Q: The target is the GST C-terminal domain of SMU_1296, an uncharacterized GST-like protein from Streptococcus mutans. Its sequence is: DWAQRTEVLNWLFWQMGAAPFVGGGFGHFFSYAPEKLEYPINRFTMETKRQLDLLNKELANKPYIAGEDYTIADIAIWSWYGRLAQDALYEGAYKFLALGTYQHLLDWTERIAQRPAVKRALEVDYKAIK

The starting design is a 72-residue minibinder: DDDDDDNKGLTAKEVRLLIRIVMMVEEMMMKMMMGDDDDDDDDDDDGEEEEREFIKKAFLIMMIDAEDYINQ

Predicted structure:
């Protein structure tokens, strides 16, 4: 149990430090920056693909990031990387990052997408809430 | 004590606290990376609003799934 708790927290904290390079870095320069600046796009692409490769390798032998059980580490990681893998964050990013090459990540993404809580969360119309 | 391991998992209070911390730190870091300065600039930039909305959506997904996780 202590080893499992440590594994969960390790991934949770990894994700906390990693996701901003996707949501704040890659997504910003790829989709939202007023100018398409090749250098920062390439830098954040390199970091994003390193993260995707790490996740994909970790998921090759386990159904969830911290092992056999779904945990809060999966919850946090999926909110960014699962959405990215669904081609749901940034137009064109799935093809650009070659998300299709990360088979274990894609399998994990689909597995979690089937959770009723995740389906409910995806259906919430954030923009309709004042 | 195998029968009552103190840390078989995270408590509901721990999960809520950890998710809140994650969201707070990620939002801070994303703002820094995006260059999200004081909005003395024009607030009508639709691209900037959409970008912030995707961040909020990710956090909403985290919160909803985490609450479901706690209640299992």
């Amino acid at each position: 149990d202590w080893a499992q708790r440590t594994e969960v927290l390790n991934w949770l904290f990894w994700q906390m430090g990693a996701a901003p390079f996707v949501g704040g870095g890659f997504g910003h320069f790829f989709s939202y920056a007023p100018e398409k600046l090749e250098y920062p796009i390439n830098r954040f692409t390199m970091e994003t693909k390193r993260q995707l490769d790490l996740l994909n390798k970790e998921l090759a032998n386990k159904p969830y990031i911290a092992g056999e059980d779904y945990t809060i580490a999966d919850i946090a990681i999926w909110s960014w990387y699962g959405r990215l893998a669904q081609d749901a964050l940034y137009e064109g990013a799935y093809k650009f990052l070659a998300l299709g090459t990360y088979q274990h990540l894609l399998d994990w993404t689909e597995r979690i997408a089937q959770r009723p809580a995740v389906k409910r969360a995806l259906e919430v119309d954030y923009k309709a809430i004042k | 004590d195998d029968d009552d391991d103190d840390n078989k998992g995270l408590t509901a209070k721990e999960v809520r606290l950890l998710i809140r911390i994650v969201m707070m730190v990620e939002e801070m870091m994303m703002k820094m990376m995006m260059g999200d300065d004081d909005d003395d600039d024009d607030d009508d930039d639709d691209g900037e609003e959409e970008e912030r909305e995707f961040i909020k959506k990710a956090f909403l997904i985290m919160m909803i799934d985490a609450e479901d996780y706690i209640n299992q």

How does it sit on the target?

A: All structures and binding outcomes here are computed, not measured. The binder's first helix lays Leu18, Val22 and several methionines along the target from Leu9 to His28, with binder Glu26 hydrogen-bonding to target Gln15 and Trp80. Its second helix runs past target Tyr32, Trp80, Ala121 and Ile75. This design is the parent sequence until a mutant improves on it and takes its place.

Q: Suppose Val22→Asn + Leu60→His goes into the binder. What happens to binding?

A: It is predicted to weaken. Asn22 gains a hydrogen bond to target Gln15 but loses valine's contact with target Leu12. His60 gives up target Val124 and only grazes Ala121. Lost nonpolar contact at either site could be responsible.

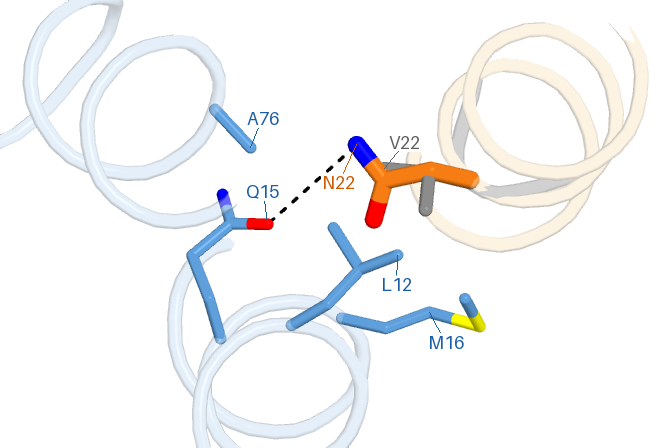
Val22→Asn near target Leu12, Gln15 and Met16, with the old side chain gray, the new one orange and target residues blue. Only one of the repeated predictions is pictured each time, with dashes for its possible hydrogen bonds; a bond that most other predictions lack is treated as absent in the text.

Q: Does binding rise after Glu50→Leu + Lys57→Ile?

A: No, it falls in the prediction. Position 50 still touches target Tyr32, but Ile57, now against target Tyr126, cannot make lysine's hydrogen bonds to the target backbone at Leu122 and Val124. Neither swap can be blamed individually.

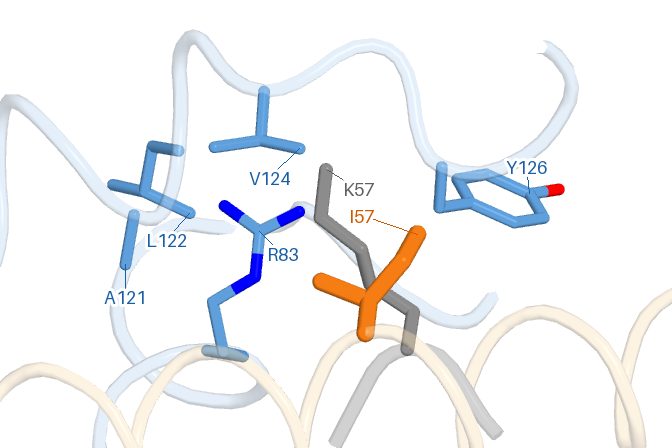
Lys57→Ile beside target Leu122, Val124 and Tyr126.

Q: If we make Lys56→Ile + Asp65→Pro, do we lose affinity?

A: Yes, predicted affinity falls sharply. Position 56 stays against target Tyr126. Pro65 meets target Ile75, Ala117 and Val118, without aspartate's hydrogen bond to Tyr70 or salt bridge to Arg115. Proline lacks the backbone hydrogen a helix needs, so it may strain the second helix, though its effect is not isolated.

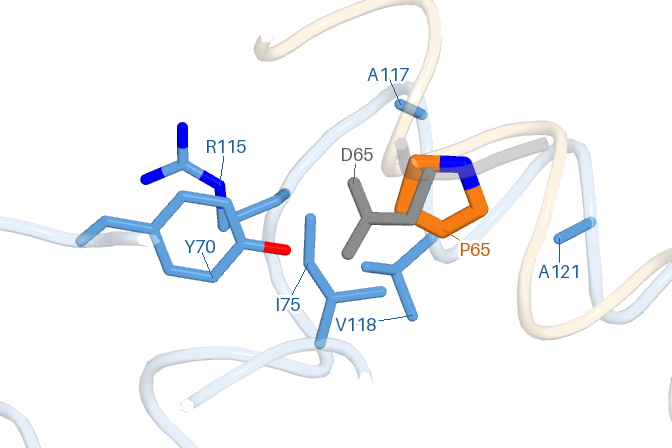
Asp65→Pro among target Tyr70, Ile75, Arg115 and Val118.

Q: How does Lys57→Phe rate as a modification?

A: Neutral, by the prediction. The hydrogen bonds to the target backbone disappear, while the ring rests against target Leu122 and Tyr126. Those bonds seem dispensable, or the ring makes up for them.

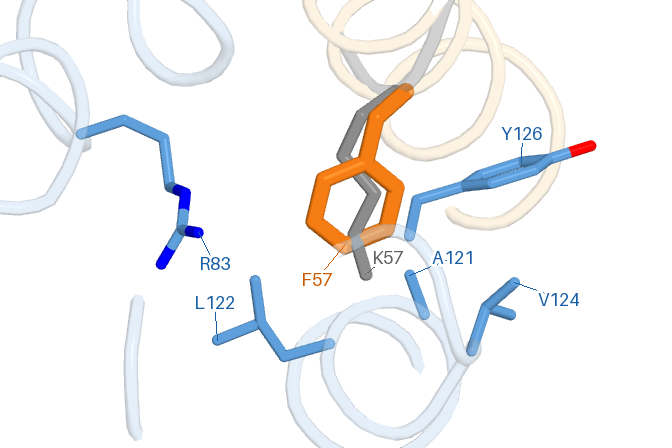
Lys57→Phe with target Leu122, Val124 and Tyr126.

Q: Suppose we introduce Asn7→Phe + Met30→Leu. What follows?

A: Little change in binding is expected. Loop residue 7 goes from brushing target Asp1 to leaning on Arg5. Leu30 keeps target Pro20, Gly23 and Trp80 but loses Ala19 and Gly24, suggesting that another nonpolar side chain can do much of methionine's job.

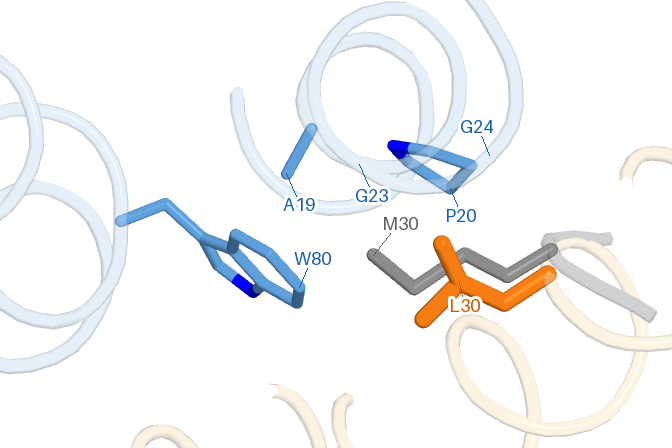
Met30→Leu near target Pro20, Gly23 and Trp80.

Q: Does Met33→Phe + Glu50→Val raise binding?

A: No, modelled binding stays flat. Phe33 retains target Pro20, Phe21 and Gly24 and adds Gly25 and Phe44, while binder Met34 loses target Gly24. Val50 stays on target Tyr32. Reaching more of the target does not guarantee a gain.

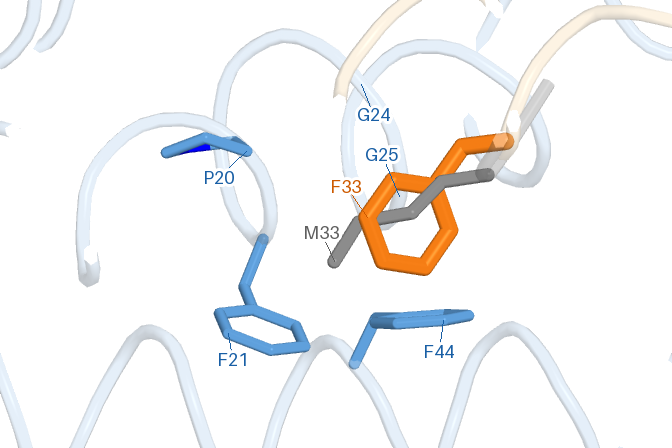
Met33→Phe beside target Pro20, Phe21, Gly25 and Phe44.

Q: Does Glu26→Arg cost us affinity?

A: Yes, a great deal is predicted to go. Arg26 still hydrogen-bonds to target Gln15 and finds Ser79 and the Ala76 backbone, but loses the bond to Trp80 and contact with Met16 and Pro20. Binder Met34 also leaves target Gly24 and His28. The longer, oppositely charged side chain probably fits this site poorly.

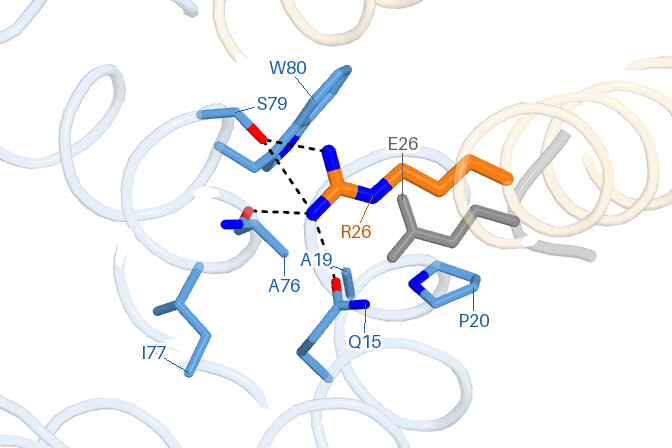
Glu26→Arg among target Gln15, Ala76, Ser79 and Trp80.

Q: How would you rate Glu53→Arg + Asp65→Leu?

A: Beneficial, as predicted binding improves, and this mutant becomes the parent sequence. Arg53 loses glutamate's salt bridge to target Lys127 and has no lasting partner. Leu65 exchanges the polar links to target Tyr70 and Arg115 for a nonpolar patch of Ile75, Ala117, Val118 and Ala121. Leucine suits that patch and, unlike proline, favors a helix. That is a plausible source of the gain, but neither swap appears alone.

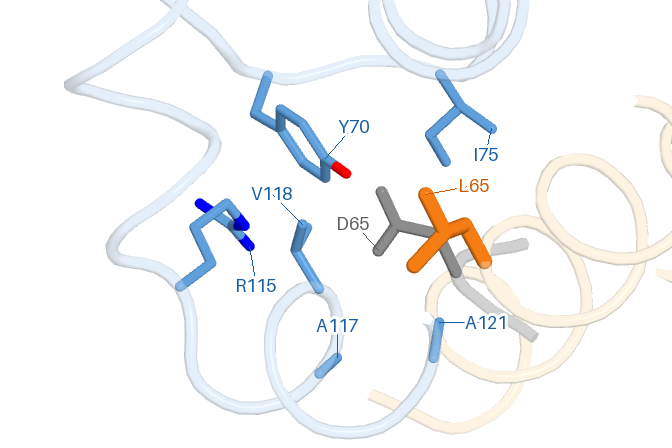
Asp65→Leu with target Ile75, Ala117, Val118 and Ala121.

Q: Suppose this parent sequence receives Leu65→Met + Tyr69→Ile. What happens?

A: Binding is expected to weaken. Met65 reaches target Trp78 but leaves Ala117 and Ala121. Ile69 holds target Tyr70 and Ile75 but lacks tyrosine's reach to Thr71 and Ile72. Either swap may loosen this end of the helix.

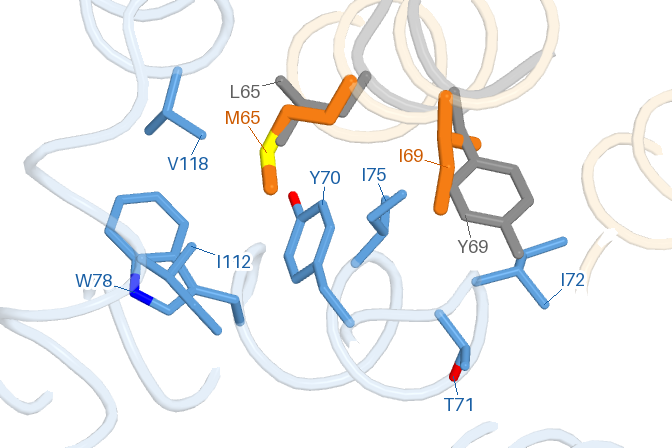
Leu65→Met + Tyr69→Ile near target Tyr70, Ile72, Ile75 and Trp78.

Q: Does binding go up with Lys8→Asn?

A: No, it is predicted to hold level. Lys8 has no stable partner, whereas Asn8 touches target Gln4 and Thr71. These loop contacts apparently add little.

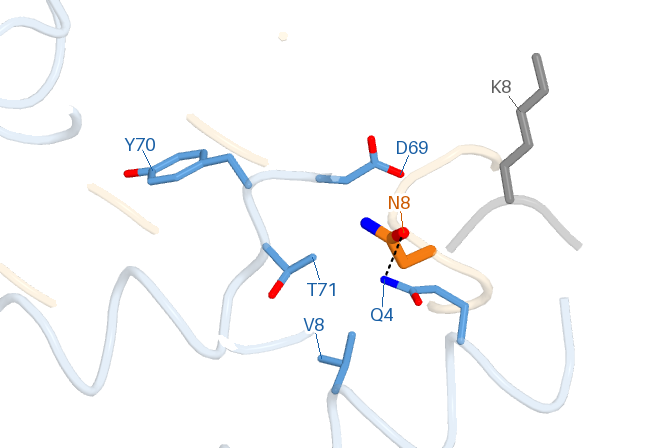
Lys8→Asn near target Gln4 and Thr71, with the old binder laid onto the new pose.

Q: If we make Lys8→Arg + Met30→Arg, is affinity lost?

A: Yes, computed affinity drops steeply. Arg8 only skims target Asp1 and Gln4. Arg30 keeps target Gly24 but loses Pro20, Gly23 and Trp80, all of which leucine retains in the earlier mutant. A charge on that nonpolar surface is the likelier cause, although the swaps come together.

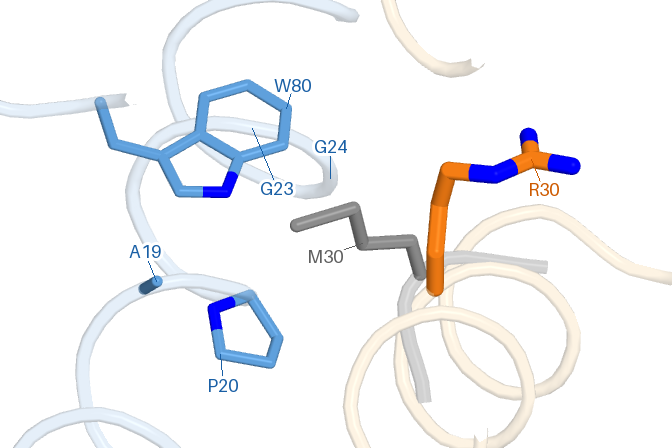
Met30→Arg beside target Pro20, Gly23, Gly24 and Trp80.

Q: What is the verdict on Glu26→Ile + Glu51→Phe?

A: Very harmful, according to the prediction. Ile26 still touches target Met16 and Pro20 but cannot hydrogen-bond to Gln15 or Trp80. Phe51 loses the hydrogen bond to target His28 and lies against Gly23, Gly24 and Tyr32. Both helices thus give up polar links.

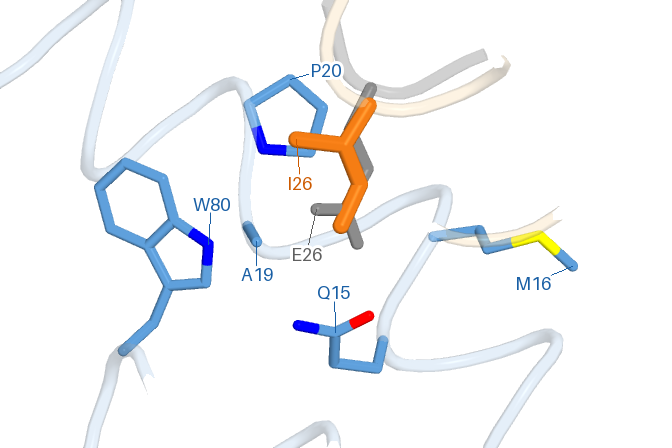
Glu26→Ile among target Gln15, Met16, Pro20 and Trp80.

Q: Suppose Glu26→Ile goes in alone. What then?

A: Predicted binding weakens, though less severely. Ile26 touches target Met16, Ala19 and Pro20, which apparently cannot replace glutamate's hydrogen bonds. The comparison suggests that Glu51→Phe adds harm of its own in the paired mutant.

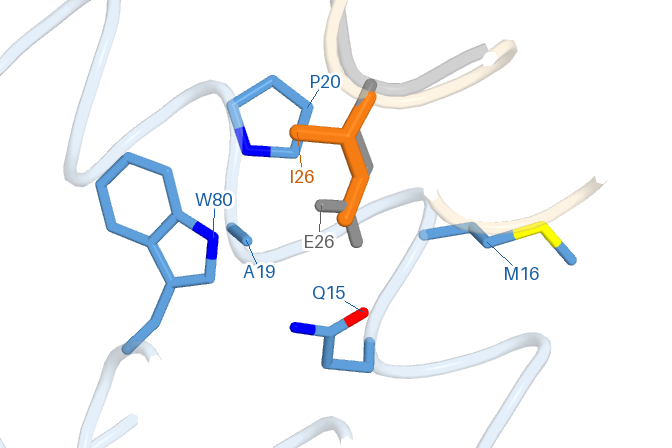
Glu26→Ile with target Gln15, Ala19, Pro20 and Trp80.

Q: Does binding rise after Leu60→Val?

A: No, it stays about the same in the model. Valine touches target Tyr126 and Ile129 just as leucine does in the parent sequence, so the smaller side chain seems sufficient.

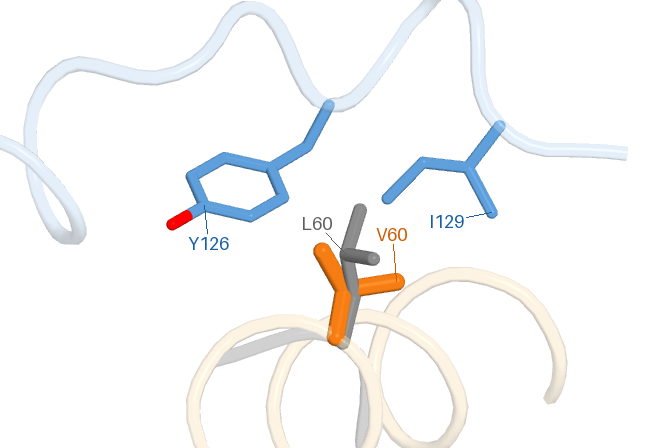
Leu60→Val beside target Tyr126 and Ile129.

Q: Do we lose affinity with Met29→Lys?

A: Yes, the predicted loss is large. Met29 rests on target Pro20, but the mutant cannot be placed reliably, so there are no new contacts to explain the result. One possibility is that lysine's charge is costly to bury there.

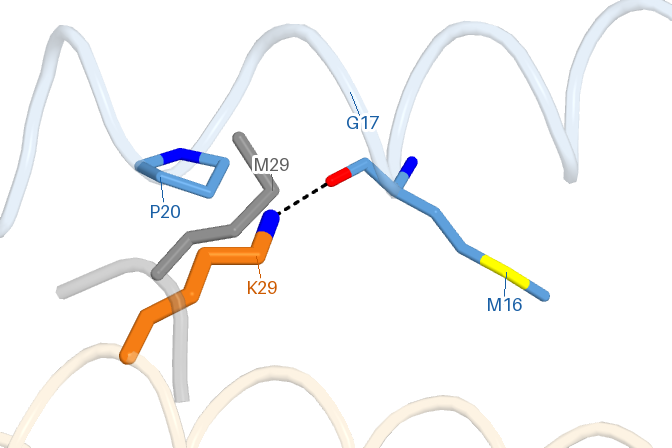
Met29→Lys near target Met16, Gly17 and Pro20.

Q: How does Gly9→Asn rate?

A: Most likely neutral, going by the prediction. Asn9 adds a touch on target Gln4 and keeps the hydrogen bond to target Arg5, which comes from the binder's backbone and so need not depend on the side chain.

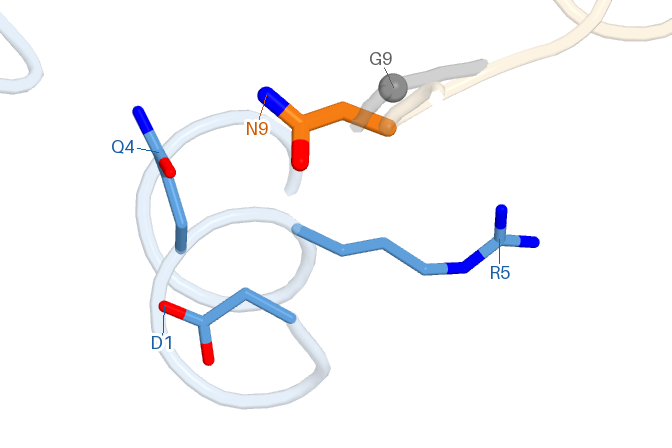
Gly9→Asn with target Asp1, Gln4 and Arg5.

Q: Suppose Phe54→Val is introduced. What happens to binding?

A: It is predicted to improve, and this mutant becomes the parent sequence. Phe54 touches target Leu89 and Tyr90, while Val54 touches only Tyr90. The contacts do not explain the gain, though a smaller side chain might sit more easily against this target loop.

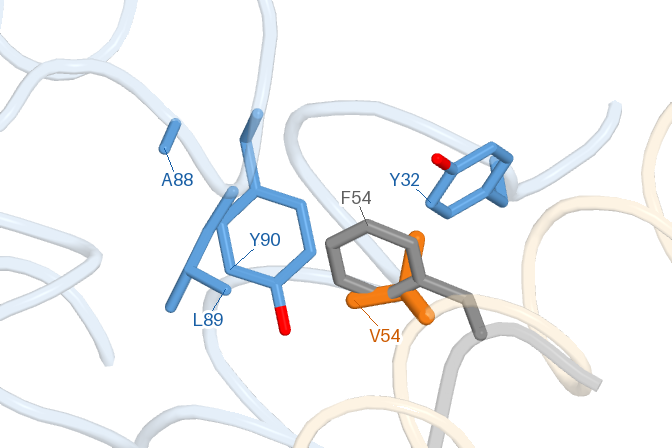
Phe54→Val beside target Tyr32, Leu89 and Tyr90.

Q: Which design comes out best overall?

A: The one carrying Glu53→Arg + Phe54→Val + Asp65→Leu, which has a confidently modelled interface and is predicted to bind far better than the start: DDDDDDNKGLTAKEVRLLIRIVMMVEEMMMKMMMGDDDDDDDDDDDGEEEERRVIKKAFLIMMILAEDYINQ

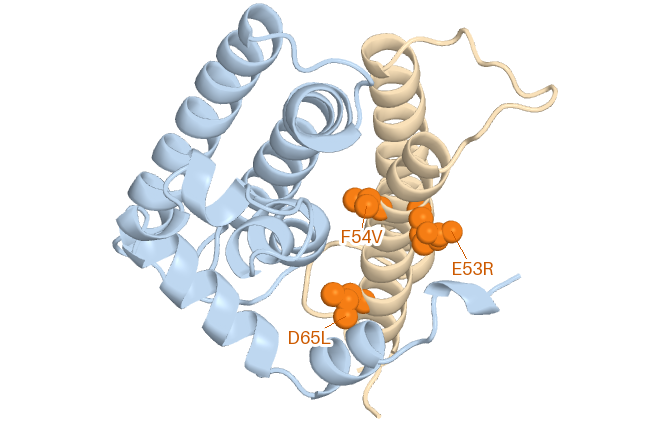
The whole final complex, with the target pale blue, the binder pale orange and the side chains that differ from the start as orange spheres.

Q: What does this target want from a binder?

A: The predictions favor a mostly nonpolar face with a few well-placed polar groups. On the binder's first helix, Leu18, Val22 and Val25 cover the target from Leu9 to Met16, and Met29, Met30 and Met33 surround target Pro20. Among them, binder position 26 favors glutamate, bonded to target Gln15 and Trp80, over isoleucine or arginine.

On the second helix, they favor keeping Glu51 for target His28 and using valine rather than phenylalanine at 54. Leu65 suits the patch around target Ile75 and Val118, and Tyr69 spans target Tyr70 to Ile72. The evidence for binder positions 30, 51, 65 and 69 comes from paired swaps, so it is less certain.

The predictions argue against positive charge at binder positions 26, 29 and probably 30, and tentatively against proline at 65 or polar replacements at 22 and 60 together. Extra contacts from binder loop positions 7 to 9 bring little predicted benefit.